Biochemist: The target is RNA 2',3'-cyclic phosphodiesterase, with this sequence: MRLFIAIEIPDEIKEFLYQLIYLKTSLDGVSIVQKGNFHITLKFLGEVNEGLIPDITNTLRKISNGFSPFTLKITHPGVFPDKFKPRVIWIGTENTDSLKEMAKRIDEEMESLGFKREDKNFKSHITVARVKNFHNGKYLFEKILKKFSGESSQLKFQVEEFVLMKSTLTPKGSIYDVLQRFPLVK

The starting minibinder is: MKKSEEPMTLEELKKFILKNGFSKEVFRKLRRRIKARGIKKPNIKIFAKKGKLRGIVIEPNEKVYFFELN

The two are predicted to dock like this:
């Protein structure tokens, strides 16, 4: 089964993100993330043998017991790799010390279970679109920039847990299911 | 969590807030913040959870705002 570790987004934040990316007509070569699928990825595990899940969940529980709940602010829209050839459009979140340390700890502990280390520093973000046609991707990004107010003091949410998520590919896109929740209970 | 199903006008928002147990003062604070931004003909979606009221204010074809009260 395909697994990843993530922070879920509250419904009111998902709605805000949806309103930013909403267009009356679809854009060719731009895949919009469904509102229900918005998340922050902490670690992608890929294809995982079901026999390994108990070791993963035991490890993740130990990690979550070492962290307290923390607040994340929504920061700004962005793109990867750059605005001239966008492939991913995202909305940034504050990369707090707690979040960085938690992501680092997850990456380290998953390596001990046989998962490849991340080769880049953790960049906290919410993917909202994937781009194959960079002209239409640039158009969407400019629309998002116009809609984004830039007022971030109220645009925040509490992180009280992370989740182990199963991804199932269907003809209509990916379906996500929470396999287990890991409360931050330090 | 209580939420509005469709975007609301300011008048509809007043009714929604009072129906869901929030005071007139909560509505007045939100209206004041909307007016301070110069937002014309706002469409508003509301989320109420654990005594907190959050809202998304949408100007037609323009900026999207996020508000929290309480």
């Amino acid at each position: 089964m395909r697994l990843f570790i993530a922070i879920e987004i509250p419904d009111e934040i998902k709605e805000f993100l949806y309103q930013l990316i909403y267009l009356k007509t679809s854009l060719d070569g731009v895949s919009i993330v469904q509102k229900g699928n918005f998340h922050i990825t902490l670690k992608f595990l890929g294809e995982v043998n079901e026999g390994l899940i108990p070791d993963i969940t035991n490890t993740l529980r130990k990690i979550s017991n070492g962290f307290s709940p923390f607040t994340l602010k929504i920061t700004h829209p962005g793109v990867f790799p750059d605005k001239f050839k966008p492939r991913v459009i995202w909305i940034g979140t504050e990369n707090t010390d707690s979040l960085k340390e938690m992501a680092k700890r997850i990456d380290e502990e998953m390596e001990s279970l046989g998962f490849k280390r991340e080769d880049k520093n953790f960049k906290s973000h919410i993917t909202v679109a994937r781009v194959k046609n960079f002209h239409n991707g640039k158009y969407l990004f400019e629309k998002i920039l116009k809609k984004f107010s830039g007022e971030s003091s109220q645009l925040k949410f509490q992180v009280e847990e992370f989740v182990l998520m199963k991804s199932t590919l269907t003809p209509k896109g990916s379906i996500y299911d929470v396999l287990q929740r890991f409360p931050l209970v330090k | 969590m209580k939420k509005s199903e469709e975007p609301m006008t300011l008048e509809e928002l007043k009714k929604f807030i009072l129906k869901n147990g929030f005071s007139k003062e909560v509505f007045r604070k939100l209206r004041r913040r909307i007016k301070a931004r110069g937002i014309k003909k706002p469409n508003i979606k509301i989320f109420a959870k654990k005594g907190k009221l959050r809202g998304i204010v949408i100007e037609p074809n323009e900026k999207v705002y996020f508000f929290e009260l309480n």

Structural biologist: All structures and binding changes here are computed predictions, and none has been tested experimentally.

Biochemist: The first step is Phe66→Leu, in the binder's third strand. What does the phenylalanine touch?

Structural biologist: It lies against the target's Glu12, Ile13, Phe16, Gln154 and Leu155. The variant is predicted to bind more weakly. Its placement is uncertain, but leucine may fill this partly hydrophobic patch less well in the starting design.

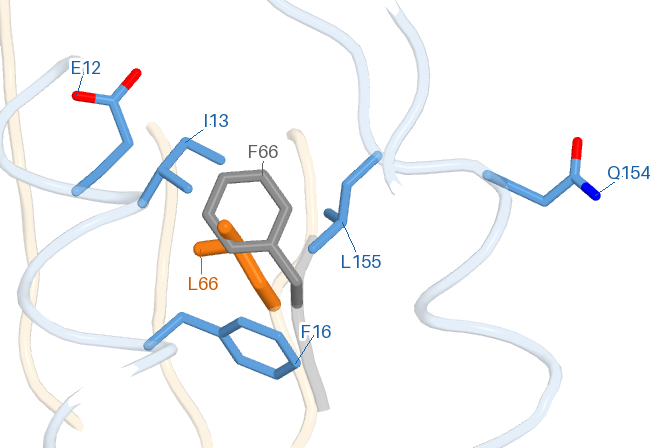
Phe66→Leu beside target Glu12, Ile13, Phe16, Gln154 and Leu155, with the old side chain gray, the new one orange and target residues blue. The close-ups each come from a single predicted structure, whose polar contacts are dashed; some don't hold up in repeat predictions, and the text doesn't count them.

Biochemist: What about Phe67→Tyr, next door?

Structural biologist: Phe67 only grazes the target's Gln154. Computed binding goes down sharply, and no reliable complex emerges. So slight a contact doesn't explain that; perhaps the ring supports the binder's own fold, where a hydroxyl fits poorly.

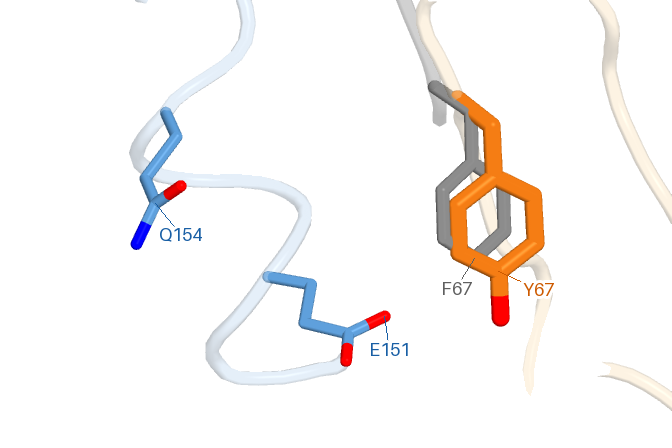
Phe67→Tyr with target Glu151 and Gln154.

Biochemist: And Lys63→Leu?

Structural biologist: That binder loop residue skims the target's Lys146, Lys147, Phe148 and Ser149. With leucine, the design is predicted to bind much more weakly. There is no dependable arrangement to inspect, though the lysine's charged tip may matter more than its light contacts suggest.

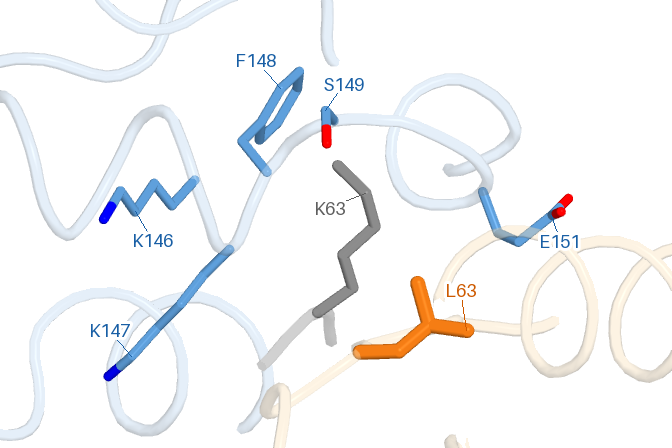
Lys63→Leu near target Lys146 through Ser149 and Glu151.

Biochemist: How does Lys63→Val compare with the parent?

Structural biologist: It replaces the same lysine alongside target residues 146 to 149. Computed binding again goes far down, with the docking unresolved. Neither hydrophobic replacement can donate a side-chain hydrogen bond, which could be what this loop needs.

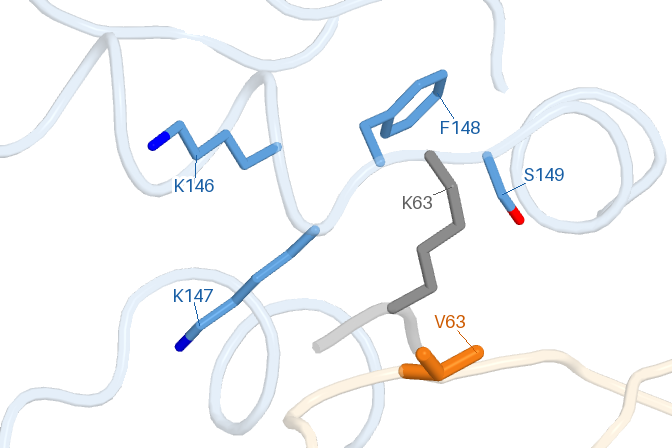
Lys63→Val with target Lys146, Lys147, Phe148 and Ser149.

Biochemist: Next comes Met8→Leu + Glu11→Lys + Arg37→Tyr. Which of these binder residues reach the target?

Structural biologist: Only Arg37, in the second helix, has a steady contact, a salt bridge to the target's Glu151. Computed binding is essentially unchanged. None of the new residues holds a contact, while binder Lys63 settles against target Ser149. The bridge seems dispensable, unless other changes offset its loss. The starting design remains the parent.

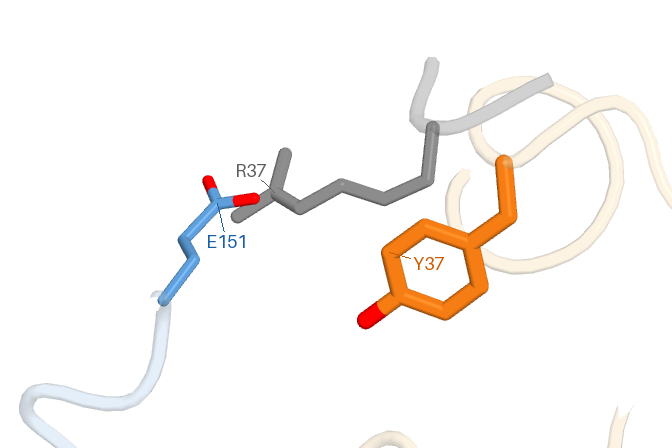
Arg37→Tyr with target Glu151.

Biochemist: What happens with Arg54→Tyr, in the second strand?

Structural biologist: The arginine rests against the target's Glu12, forms a salt bridge with it and hydrogen-bonds to the backbone of target Lys156. The variant is predicted to bind more tightly and becomes the parent. Tyrosine keeps only the packing on Glu12, but binder Lys63 and Tyr65 gain contacts with target Ser149 and Glu151, respectively. A flat ring may seat the binder better than a flexible, charged chain.

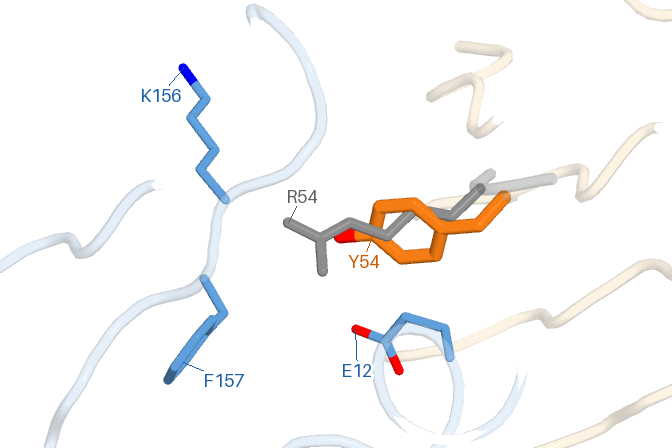
Arg54→Tyr with target Glu12, Lys156 and Phe157.

Biochemist: Then Pro7→Phe + Lys29→Gln + Ile56→Val?

Structural biologist: Binder Pro7, in a loop, and Lys29, in the second helix, have no lasting target contacts; Ile56, in the second strand, meets target Glu15 and Phe16. Computed binding goes up, so all three edits carry forward. Phe7 now lies against target Glu15 and Gln19, Val56 keeps both neighbors, and Gln29 stays out of contact. The added aromatic surface may help, though no edit is isolated. Meanwhile, binder Arg37 loses its packing on Glu151, and binder Lys45 approaches the like-charged target Lys35.

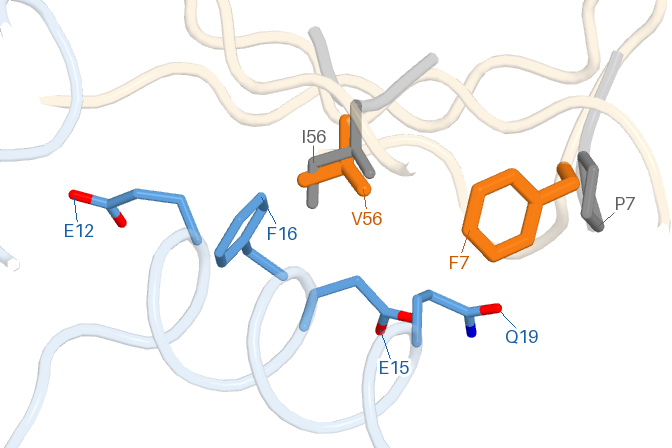
Ile56→Val + Pro7→Phe with target Glu12, Glu15, Phe16 and Gln19.

Biochemist: What does Phe67→Leu do on this parent?

Structural biologist: The ring still just brushes target Gln154. Its replacement is predicted to bind far more weakly. Leu67 grazes Glu151, and binder Glu62 gains a salt bridge to target Lys143 and contact with Lys147. However, binder Phe7 and Val56 lose target Glu15, and Phe47 loses Asp11. That shift suggests Phe67 helps hold the binding face in shape.

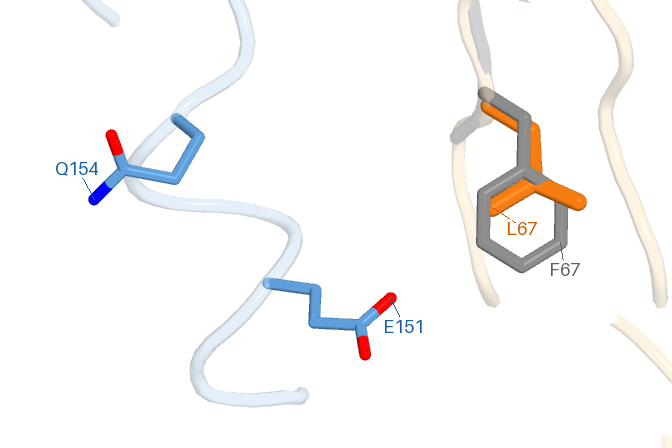
Phe67→Leu with target Glu151 and Gln154.

Biochemist: And a charge reversal, Lys63→Glu?

Structural biologist: In this parent, the lysine leans on target Lys147 and Ser149. Computed binding goes down steeply, leaving no trustworthy pose. Glutamate might seem suited to the nearby target lysines, but like leucine and valine, it cannot donate a side-chain hydrogen bond to the target's backbone carbonyls.

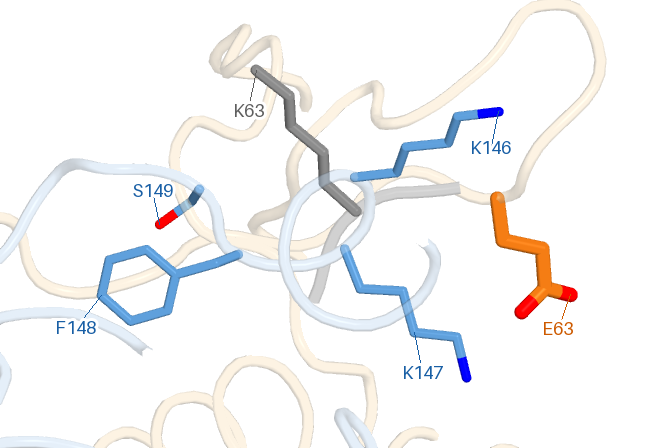
Lys63→Glu overlaid on the parent's pose, with target Lys146 through Ser149.

Biochemist: How about Phe66→Tyr?

Structural biologist: Phe66 still covers target Glu12, Ile13, Phe16, Gln154 and Leu155. The tyrosine version is predicted to bind more weakly. It touches the same residues, so the contacts offer no explanation, although a hydroxyl could be costly beside those hydrophobic side chains.

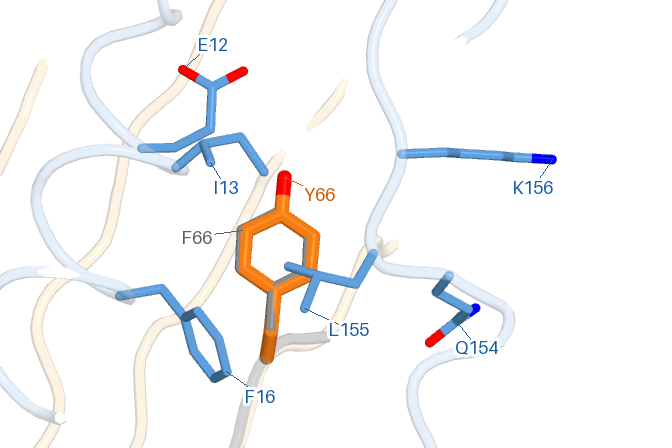
Phe66→Tyr with target Glu12, Ile13, Phe16, Gln154, Leu155 and Lys156.

Biochemist: Take Phe47→Tyr + Lys49→Arg + Phe67→Ala. What do the original residues contribute?

Structural biologist: In the binder's first strand, Phe47 lies across target Asp11, Glu12 and Glu15, and Lys49 forms a salt bridge with Glu12. Phe67 skims Gln154. Computed binding goes down a long way, and the complex is poorly defined. Losing Phe67 is a plausible cause, given its other replacements, but the three effects cannot be separated.

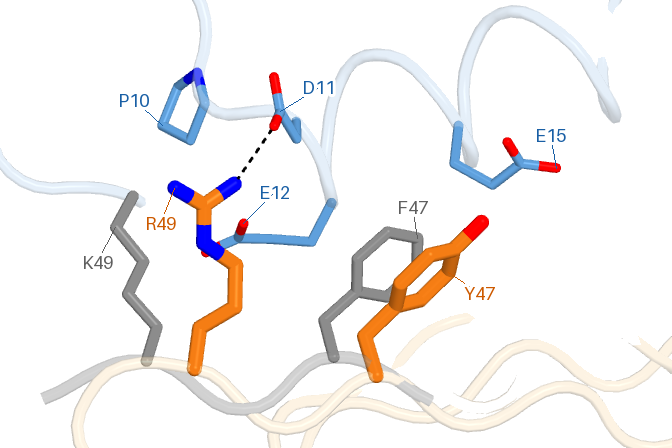
Phe47→Tyr + Lys49→Arg with target Pro10, Asp11, Glu12 and Glu15.

Biochemist: What about Val64→Asp, in the loop before the third strand?

Structural biologist: The valine nestles among target Phe16, Gln19, Leu20 and Lys147, sharing a backbone hydrogen bond with Lys147. With aspartate, the design is predicted to bind much more weakly. No convincing placement appears; burying a charge against Phe16 and Leu20 is probably unfavorable.

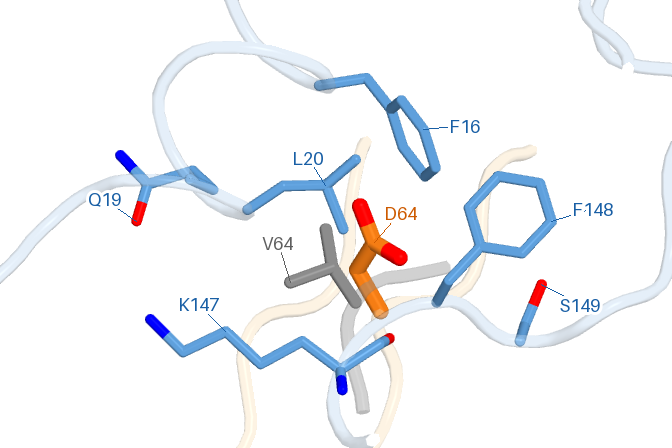
Val64→Asp overlaid on the parent's pose, with target Phe16, Gln19, Leu20 and Lys147 through Ser149.

Biochemist: And Lys3→Ile + Ile58→Asn + Lys63→Glu?

Structural biologist: Binder Lys3, near the N-terminus, pairs with target Asp11. Ile58, in the second strand, touches Gln19, and Lys63 meets Lys147 and Ser149. Computed binding goes down heavily, with no clear docking. Lys63→Glu alone already gives a large predicted loss, so this says little about the other two edits.

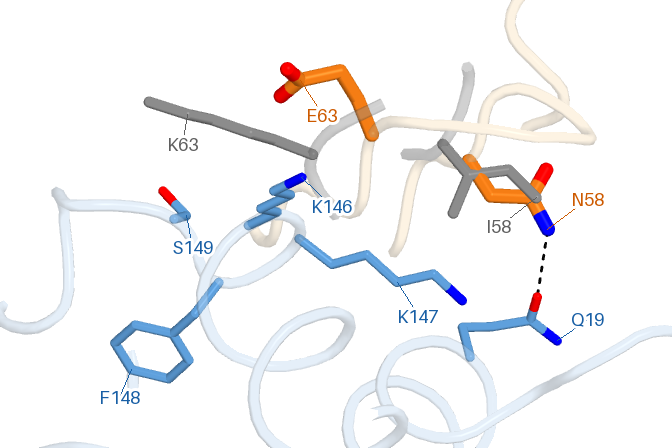
Lys63→Glu + Ile58→Asn with target Gln19 and Lys146 through Ser149.

Biochemist: Phe66→Leu comes up again, on the current parent. How does it fare?

Structural biologist: The ring's target neighbors remain Glu12, Ile13, Phe16, Gln154 and Leu155. This time the variant is predicted to bind more tightly, and it becomes the parent. Leucine touches only Glu12 and Leu155, so extra contact isn't the reason. The intervening edits, including those at nearby positions 54 and 56, may let a smaller hydrophobic side chain fit better. The same edit can have opposite effects in different backgrounds.

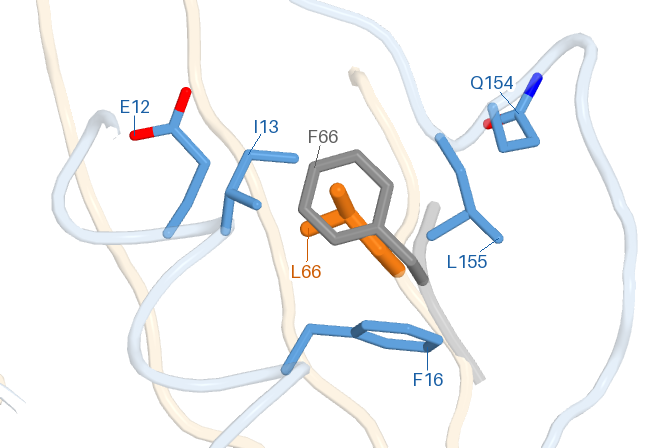
Phe66→Leu with target Glu12, Ile13, Phe16, Gln154 and Leu155.

Biochemist: What follows from Tyr54→Lys?

Structural biologist: The tyrosine rests on target Glu12. Computed binding goes down markedly. Lys54 keeps that contact and adds a salt bridge, but binder Lys49 loses its own bridge to Glu12, and Tyr65 loses target Glu151. The lysines may compete for one carboxylate. Tyrosine is thus favored over both positive residues seen here.

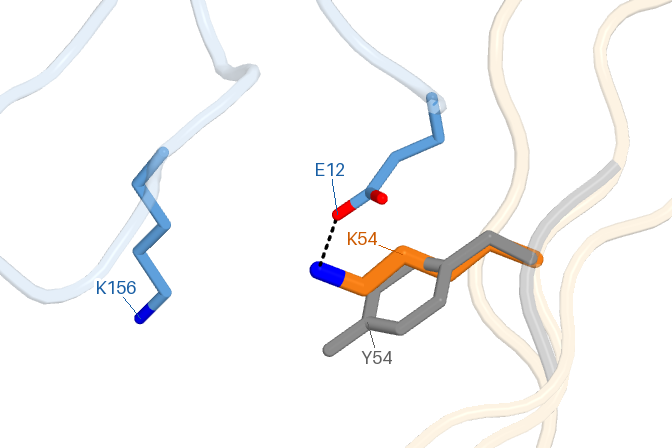
Tyr54→Lys with target Glu12 and Lys156.

Biochemist: And Lys49→Tyr + Tyr65→His + Leu66→Val?

Structural biologist: Binder Lys49 bridges to target Glu12, Tyr65 lies against Ser149 and Glu151, and Leu66 touches Glu12 and Leu155. The combination is predicted to bind far more weakly, and its position on the target is uncertain. Losing a salt bridge while shrinking two packing residues could account for that, but no single edit can be blamed.

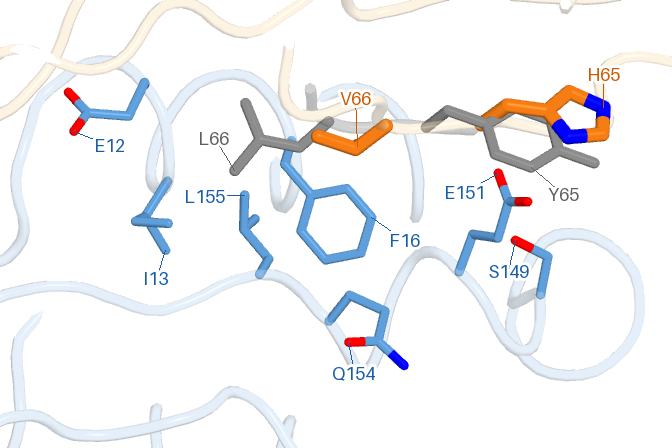
Leu66→Val + Tyr65→His with target Glu12, Ile13, Phe16, Ser149, Glu151, Gln154 and Leu155.

Biochemist: Which design is best overall?

Structural biologist: The one carrying Pro7→Phe + Lys29→Gln + Arg54→Tyr + Ile56→Val + Phe66→Leu. It is predicted to bind much more tightly than the start, with a confidently modeled interface. Its sequence is: MKKSEEFMTLEELKKFILKNGFSKEVFRQLRRRIKARGIKKPNIKIFAKKGKLYGVVIEPNEKVYLFELN

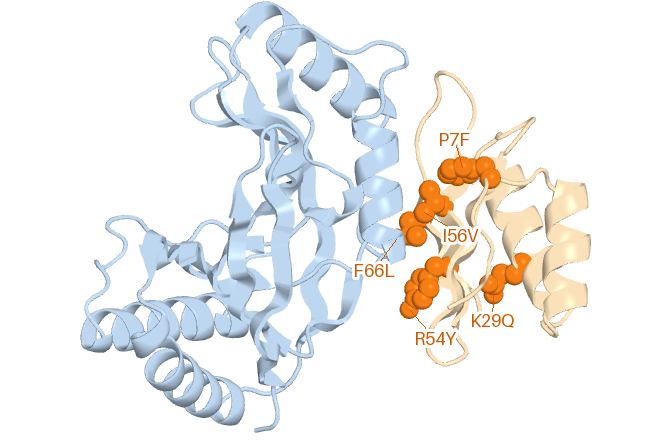
The final complex, with the target pale blue, the binder pale orange and side chains that differ from the start as orange spheres.

Biochemist: So what does this target want from a binder?

Structural biologist: The predictions favor hydrophobic and aromatic side chains along the target helix spanning Asp11 to Leu20. Binder Val64 meets Phe16 and Leu20, Tyr54 covers Glu12, and Leu66 reaches Leu155, though leucine is preferred only in the later background. Phe7, Phe47, Val56 and Ile58 extend that surface, without being tested individually.

Around it, the final model places positive residues against target acids: Lys45 with Glu15, Lys49 with Glu12, Lys50 with Glu160 and Arg37 with Glu151, although that last pairing may be optional. Binder Lys63 hydrogen-bonds to the backbone of target Lys146 and Phe148, which may explain why no replacement tried matches it.

The predictions favor keeping that lysine and Phe67, despite the ring's minimal target contact. They disfavor aspartate at binder position 64, tyrosine at 66 and a positive charge at 54, where a salt bridge appears to be worth less than a well-seated ring.